Mutational analysis of a minibinder against a viral HxlR-type helix-turn-helix protein

The target is a viral HTH hxlR-type domain-containing protein, of which the sequence here may be one domain. Its binding site is largely helical, with adjoining loops, and presents several tyrosines among lysines and arginines.

Target sequence: MTYSNGYRTRRGILNVLLHYHRENTEATNVMILSDLRGRYGMDIKYIGYELRKLAADGMIKRRVYPRERKRDTYSLTDKALNTYKEWII

Starting design, an 88-residue helical minibinder: MKSDSEKEVDEIEKELDAAQKAAKEKYGDVDPAEAMFISKNPGLTKEQRKLFRAFRKAQDNGDFELSEKIIKKMPPEVVKNLKEIGIY

Structure prediction before any mutation:
Amino acid sequence: MTYSNGYRTRRGILNVLLHYHRENTEATNVMILSDLRGRYGMDIKYIGYELRKLAADGMIKRRVYPRERKRDTYSLTDKALNTYKEWII
Amino acid sequence: MKSDSEKEVDEIEKELDAAQKAAKEKYGDVDPAEAMFISKNPGLTKEQRKLFRAFRKAQDNGDFELSEKIIKKMPPEVVKNLKEIGIY
């Protein structure tokens, strides 16, 4: 049985952002995609809608670079850190 | 080249911005994933939008049996679009 990418994506994003949080680094979209592929074997390109949902839910912060959206960065909020669970895909 | 991946991200983000704007005009505030779903399926019925929301809820809850049952109610063209945007 193969789980859909949508189920794994949000959990994978949170785990990736936790990793970068421990490195005191904010992550770009490309960094997140690269880690999803390299760490979890997820070959996806559409993660923006999950990122926006996580931001709307208060789990992540977005820093927007209007002239170059590829440089937007993402990081965990205190809310996410207080409720964090290590998520395994 | 690294710039190819960054260009693709720029294009996808613009696509999502446009999808959310169009969906907001027509239906009000919708989840960004639903906005992309609507954008990829212009002939989407009200029933199919309800199925999508039920699918997303089942997916969020980890209820894979239910999510698969819901997907089977959708036309193959719609399912193809869900796979293309990475939701399914």

All structures and effects on binding described here are computed predictions, not laboratory measurements.

In the starting complex, binder helix 1 runs past target Lys45, Tyr46, Tyr49 and Arg52, and helix 2 meets the same two tyrosines. Helices 3 and 4 face the target's N-terminal region, while the binder's C-terminal loop reaches target Gly6 and Tyr49. Each candidate is made by mutating the working design, the best binder so far, and is compared with it.

The binder with Asp10 to Met, Glu15 to Tyr and Ala33 to Glu is predicted to be a far weaker hit than the starting design. It has no reliable placement on the target, so only the old contacts can be interpreted. In helix 1, Asp10 forms a salt bridge with target Lys70 and Glu15 hydrogen-bonds to target Tyr46, while Ala33 in helix 2 rests against target Tyr49. Disturbing any of these could account for the loss.

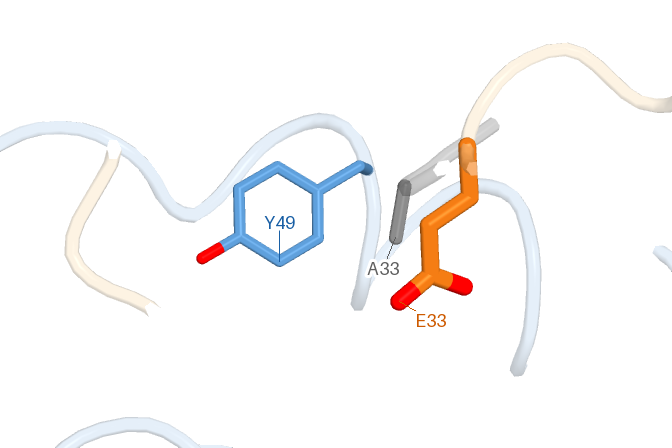
Ala33 to Glu beside target Tyr49, overlaid on the earlier pose, with the old side chain gray, the new one orange and target residues blue. In every panel, a dashed line is a polar contact in that particular model; the text follows the consensus of the predictions, so the two can differ.

For predicted binding, the combination of Glu13 to Asp, Gln20 to Lys and Arg56 to Gln is highly detrimental. The original Glu13 and Gln20 in helix 1 both engage target Arg52, and Arg56 in helix 3 pairs with target Glu50. The new complex is uncertain, but a shorter acid and an added positive charge plausibly suit that target arginine poorly.

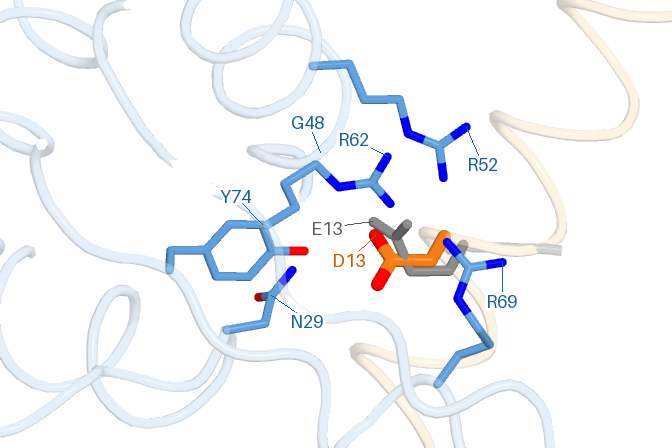
Glu13 to Asp, overlaid on the earlier pose, with target residues including Arg52 and Arg69.

The modelled consequence of Ile85 to Lys is greatly weakened binding. Ile85, in helix 5, lies against target Tyr46 and hydrogen-bonds through its backbone to target Tyr49. The lysine variant cannot be placed with confidence, which suggests that a charge is poorly tolerated beside these rings.

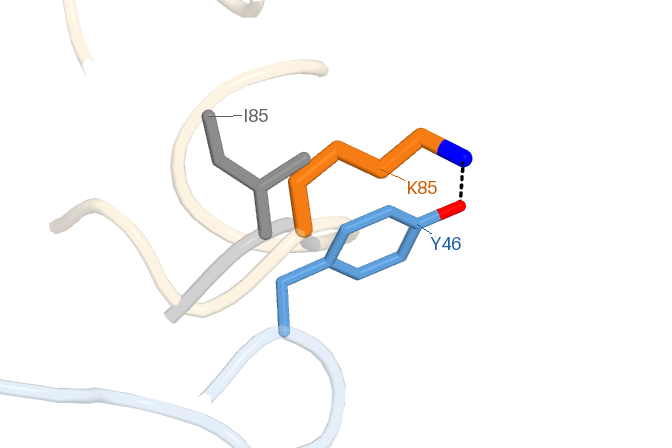
Ile85 to Lys beside target Tyr46.

Glu6 to Asp is expected to leave binding about as it is. Either acid at this helix 1 position touches target Lys70, which may explain the tolerance. Elsewhere, binder Asp60 gains a salt bridge to target Lys53 as binder Glu8 loses its bridge to target Lys45. The mutation is not kept.

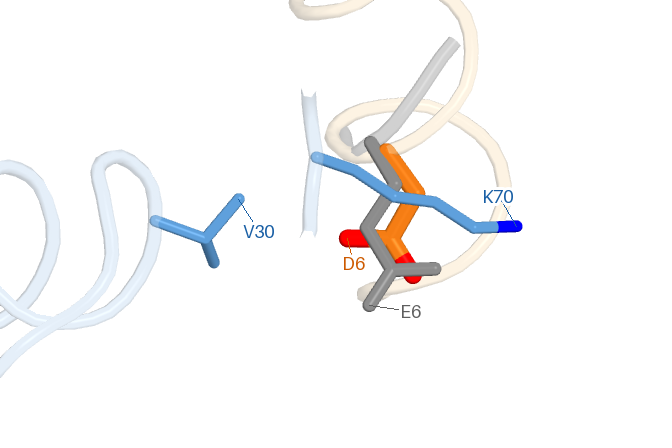
Glu6 to Asp with target Val30 and Lys70.

With Glu15 to Leu, Phe64 to Lys and Glu84 to Asp in place, predicted binding is far weaker than for the working design. No dependable complex emerges. Leucine cannot make the Glu15 hydrogen bond to target Tyr46, and lysine replaces a helix 4 ring that nestles against target Tyr3 and Tyr7. Glu84 only grazes the target and seems a less likely cause.

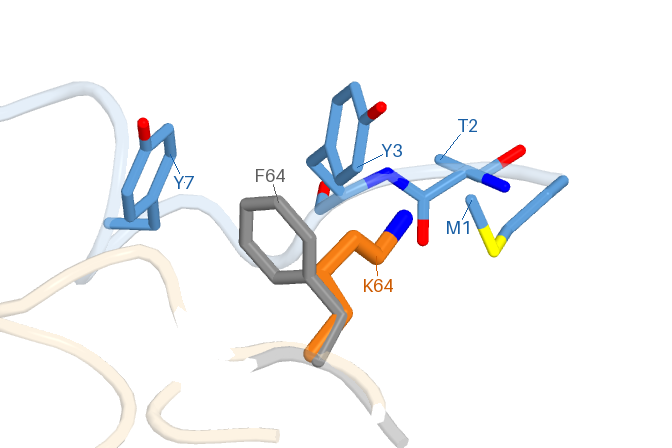
Phe64 to Lys, overlaid on the earlier pose, with target Met1, Thr2, Tyr3 and Tyr7.

With Arg56 to His, Phe64 to Val and Ile87 to Gly, the binder is expected to bind far less tightly. Its position is unresolved, but all three side chains shrink where they had met the target: Arg56 at target Glu50, Phe64 at target Tyr3 and Tyr7, and Ile87 at target Tyr49. Glycine may also loosen the C-terminal loop, whose backbone bonds to target Gly6.

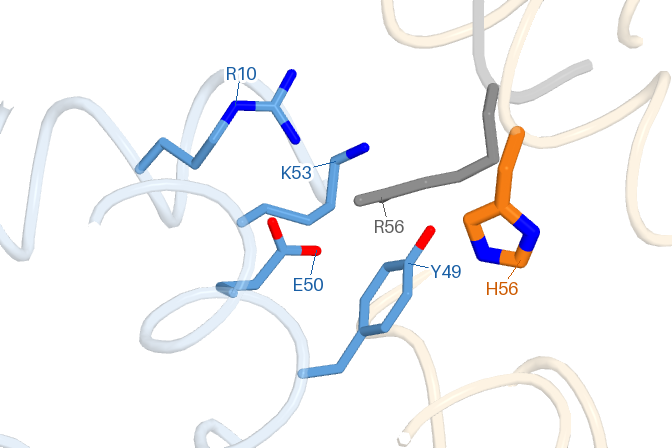
Arg56 to His with target Arg10, Tyr49, Glu50 and Lys53.

The candidate carrying Arg56 to Leu, Asp60 to His and Phe64 to Leu is a far weaker predicted hit than the working design. It gives up the helix 3 salt bridges from Arg56 to target Glu50 and from Asp60 to target Arg10, along with the ring at position 64. No trustworthy arrangement is found, and the effects cannot be separated.

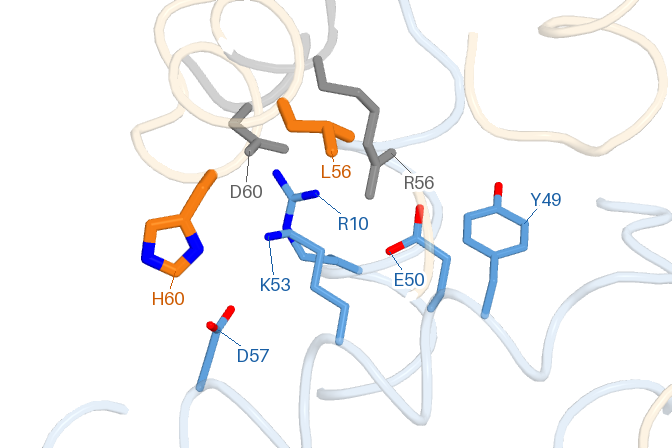
Asp60 to His and Arg56 to Leu near target Arg10, Glu50 and Lys53.

For binding to the target, Glu13 to Gln, Ile85 to Glu and Gly86 to Ile are together computed to be very harmful. Glutamine lacks the charge that pairs Glu13 with target Arg52 and Arg69, position 85 again becomes charged beside target Tyr46, and a branched residue may distort the loop at position 86. These remain inferences, since the bound geometry is uncertain.

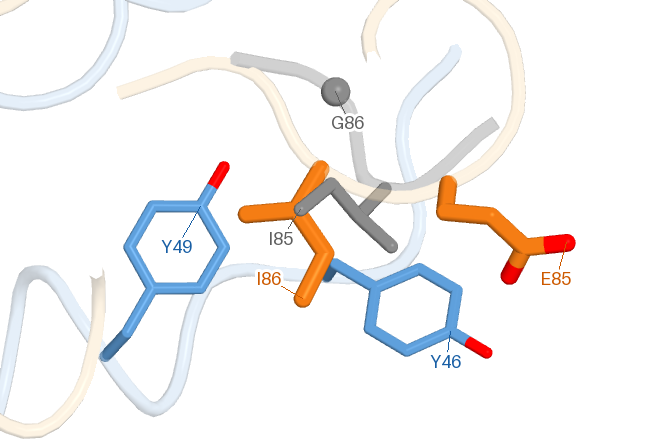
Ile85 to Glu and Gly86 to Ile, overlaid on the earlier pose, with target Tyr46 and Tyr49.

The predicted result of Ala33 to Ser, Leu44 to Pro and Gln59 to Glu is sharply weakened binding, with no well-defined complex. Originally, Ala33 touches target Tyr49, and Gln59 in helix 3 hydrogen-bonds to target Ser4 while lying against target Gly6 and Tyr7. Added polarity or charge may fit these spots poorly. Binder Leu44 has no consistent target contact, although proline could reshape its loop.

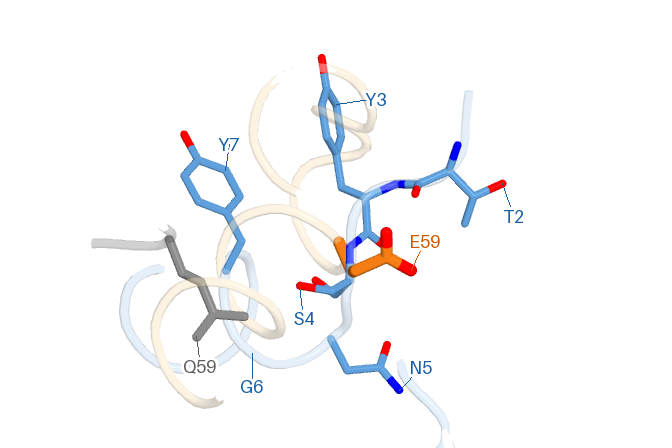
Gln59 to Glu, overlaid on the earlier pose, with target Thr2 through Tyr7.

Leu16 to Phe is expected to weaken binding greatly. Both side chains reach from helix 1 to target Gly48, Tyr49 and Arg52, but with phenylalanine, binder Gln20 loses its hydrogen bond to target Arg52, and binder Pro32 and Ile85 part from target Tyr49 and Tyr46, respectively. The ring may be too bulky, displacing its neighbours at a cost that gains on helix 3 do not offset.

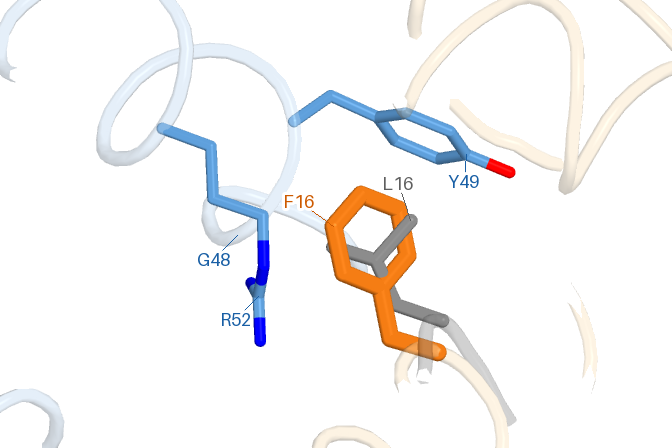
Leu16 to Phe with target Gly48, Tyr49 and Arg52.

With Ser67 to Glu in place, modelled binding is stronger than for the working design. The serine in helix 4 makes no lasting contact, whereas the longer glutamate hydrogen-bonds to target Ser4. That added reach probably explains the gain, which comes even though binder Ile85 no longer lies against target Tyr46. This candidate becomes the working design.

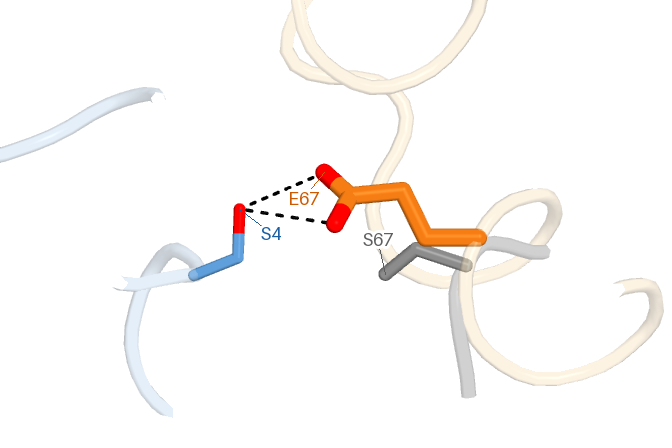
Ser67 to Glu beside target Ser4.

With Glu13 to Met, Gly86 to Ala and Ile87 to Val, the binder is expected to bind less tightly. Met13 touches target Gly48 but forfeits the salt bridges to target Arg52 and Arg69. Ala86 makes backbone hydrogen bonds to target Gly6 and Tyr49, and Val87 keeps the contacts of isoleucine. The lost charge is thus the likeliest cause, though it is not tested alone.

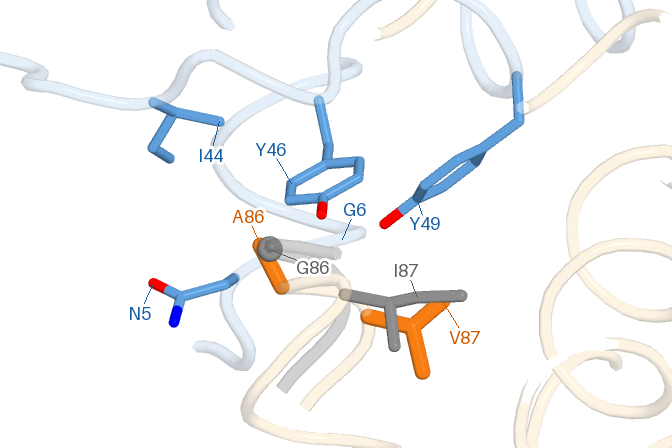
Ile87 to Val and Gly86 to Ala near target Gly6, Tyr46 and Tyr49.

For predicted binding, Glu8 to Gln is detrimental. Glu8 in helix 1 forms a salt bridge with target Lys45, while the neutral amide finds no stable partner. Binder Ile12 also separates from that lysine, and binder Glu15 and Met36 lose interactions with target Tyr46, suggesting that the bridge steadies this part of the interface.

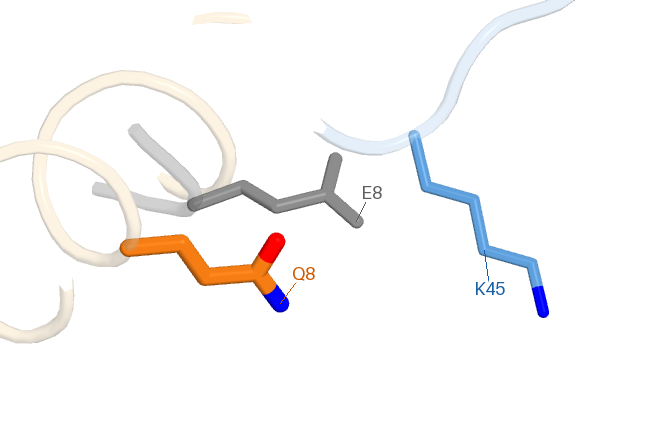
Glu8 to Gln beside target Lys45.

The computed consequence of Lys2 to Leu, Pro32 to Tyr and Asp60 to Asn is weakened binding. Leu2, near the N-terminus, replaces a like-charge approach to target Lys70 with packing, and Tyr32 in helix 2 meets target Tyr49 and Arg52 as proline does. Asn60 still contacts target Arg10 and Lys53, but without salt bridges. That loss, and the broken hydrogen bond from binder Gln20 to target Arg52, may outweigh the relieved repulsion.

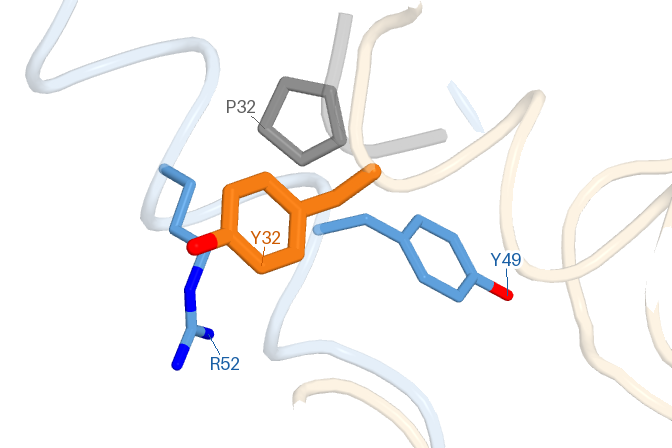
Pro32 to Tyr with target Tyr49 and Arg52.

Glu8 to Asp is expected to weaken binding. Aspartate keeps the charge but loses contact with target Lys45, and binder Ile12 and Glu15 again lose interactions with target Lys45 and Tyr46, respectively. Taken with the glutamine result, this implies that position 8 needs both the charge and the length of glutamate.

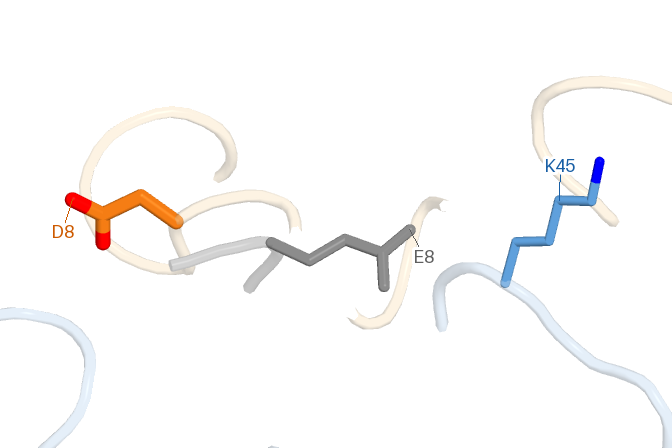
Glu8 to Asp beside target Lys45.

With Glu15 to Ile in place, predicted binding is weaker than for the working design. Glutamate both lies along target Tyr46 and hydrogen-bonds to it, whereas isoleucine makes no persistent contact. A flexible hydrogen-bond acceptor appears to suit this position, consistent with the earlier candidates containing tyrosine or leucine here.

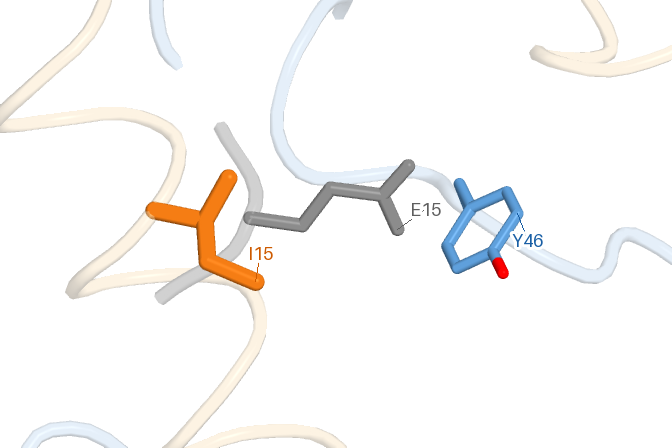
Glu15 to Ile beside target Tyr46.

With Ile12 to Ala, Lys14 to Asp and Gly86 to His, the binder is expected to bind more tightly. Where glycine only brushes the target, His86 fits against target Ile44, Lys45 and Tyr46 and hydrogen-bonds to the Lys45 backbone. In helix 1, Ala12 keeps contact with target Tyr46 but not Lys45, perhaps leaving room for histidine. Asp14 has no regular partner, though its charge may complement the basic site. Binder Glu8 switches its salt bridge to target Arg37, and binder Glu6 gains one with target Arg71. All three mutations are carried forward, with their separate contributions unknown.

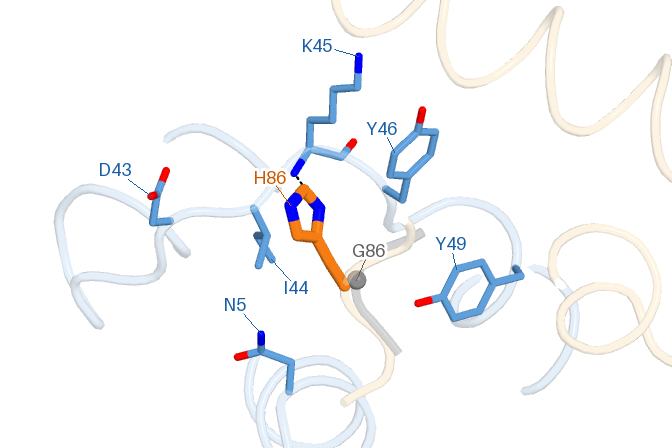
Gly86 to His near target Ile44, Lys45, Tyr46 and Tyr49.

The binder with Val9 to Ile, Ala33 to Gly and Arg56 to Phe is predicted to be a much weaker hit than the working design. Position 9 in helix 1 shifts from target Asn29 and Val30 to target Val30 and Leu33, and Gly33 nearly loses touch with target Tyr49. Phe56 rests on target Tyr49 and Lys53 but cannot form the salt bridge to target Glu50. Binder Glu8, Ile85 and His86 also lose polar contacts, so the damage may be spread across the interface.

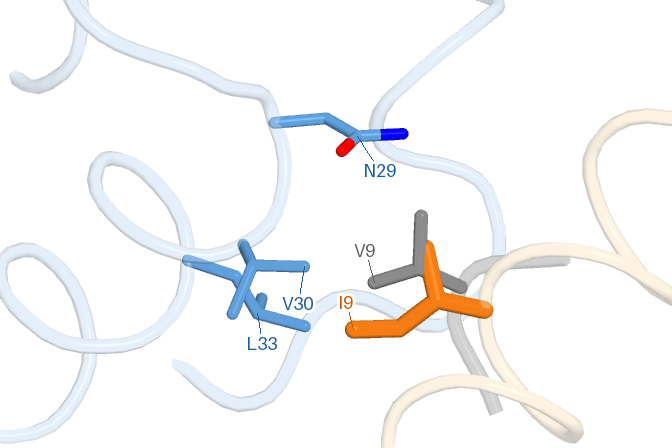
Val9 to Ile with target Asn29, Val30 and Leu33.

For binding to the target, Ser5 to Leu, Asp17 to Val and His86 to Gln are together predicted to be beneficial. Ser5 in helix 1 scarcely reaches target Val30, whereas leucine covers target Val30, Leu33 and Ser34, a largely nonpolar patch. Gln86 hydrogen-bonds to the backbone of target Asp43 and Tyr46 as well as Lys45, and stays against target Ile44 and Tyr46. These gains apparently outweigh losing the salt bridge from Asp17 to target Arg52, which valine hardly touches. All three mutations are kept.

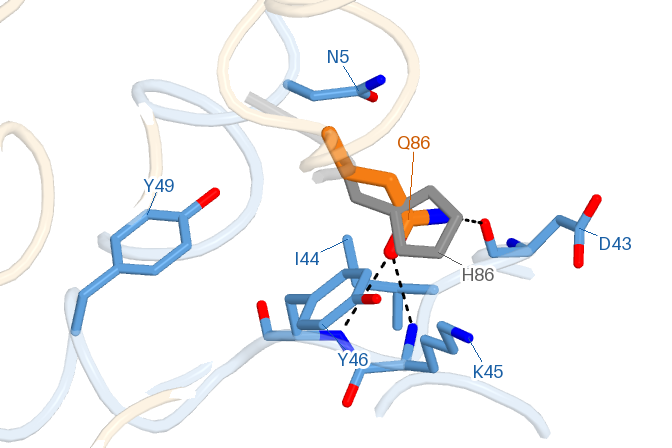
His86 to Gln near target Asp43, Ile44, Lys45 and Tyr46.

This last candidate is the best overall, with a confidently modelled interface and far better predicted binding than the start. It carries Ser5 to Leu, Ile12 to Ala, Lys14 to Asp, Asp17 to Val, Ser67 to Glu and Gly86 to Gln.

Final design: MKSDLEKEVDEAEDELVAAQKAAKEKYGDVDPAEAMFISKNPGLTKEQRKLFRAFRKAQDNGDFELEEKIIKKMPPEVVKNLKEIQIY

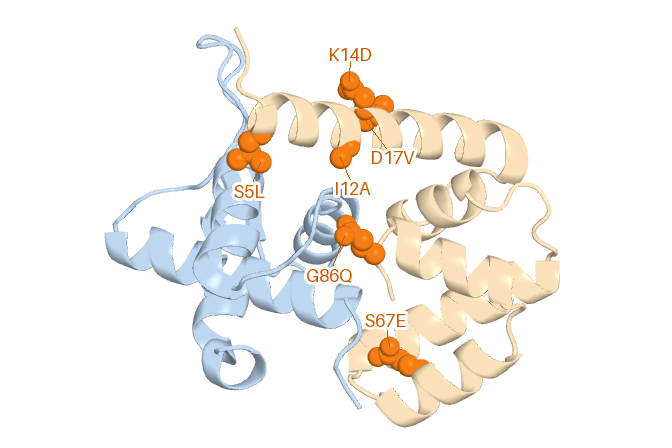
The final complex, with the target pale blue, the binder pale orange and side chains that differ from the start as orange spheres.

The predictions favor a binder that covers target Tyr46 and Tyr49 with closely fitted nonpolar residues, notably Leu16, supported by Ala12, Pro32, Ala33, Met36 and Ile87. Around this core they favor acids: glutamate at position 8 for target Lys45 or Arg37 and at 15 for target Tyr46 and, on evidence from combined mutations, Glu13 for target Arg52 and Asp60 for target Arg10 and Lys53. At the target's N-terminus, they favor binder Glu67 reaching target Ser4 and probably an aromatic residue at 64. Leucine at 5, facing target Val30 and Leu33, and a hydrogen-bond donor at 86, facing the target's loop backbone, also appear useful, although neither is tested alone.

The predictions argue against a bulky ring at binder position 16, a charge at 85, a shorter or neutral residue at 8 and a nonpolar one at 15. Every candidate that replaces binder Ala33, Arg56 or Phe64 also fares far worse, always alongside other mutations, so retaining them is the cautious choice.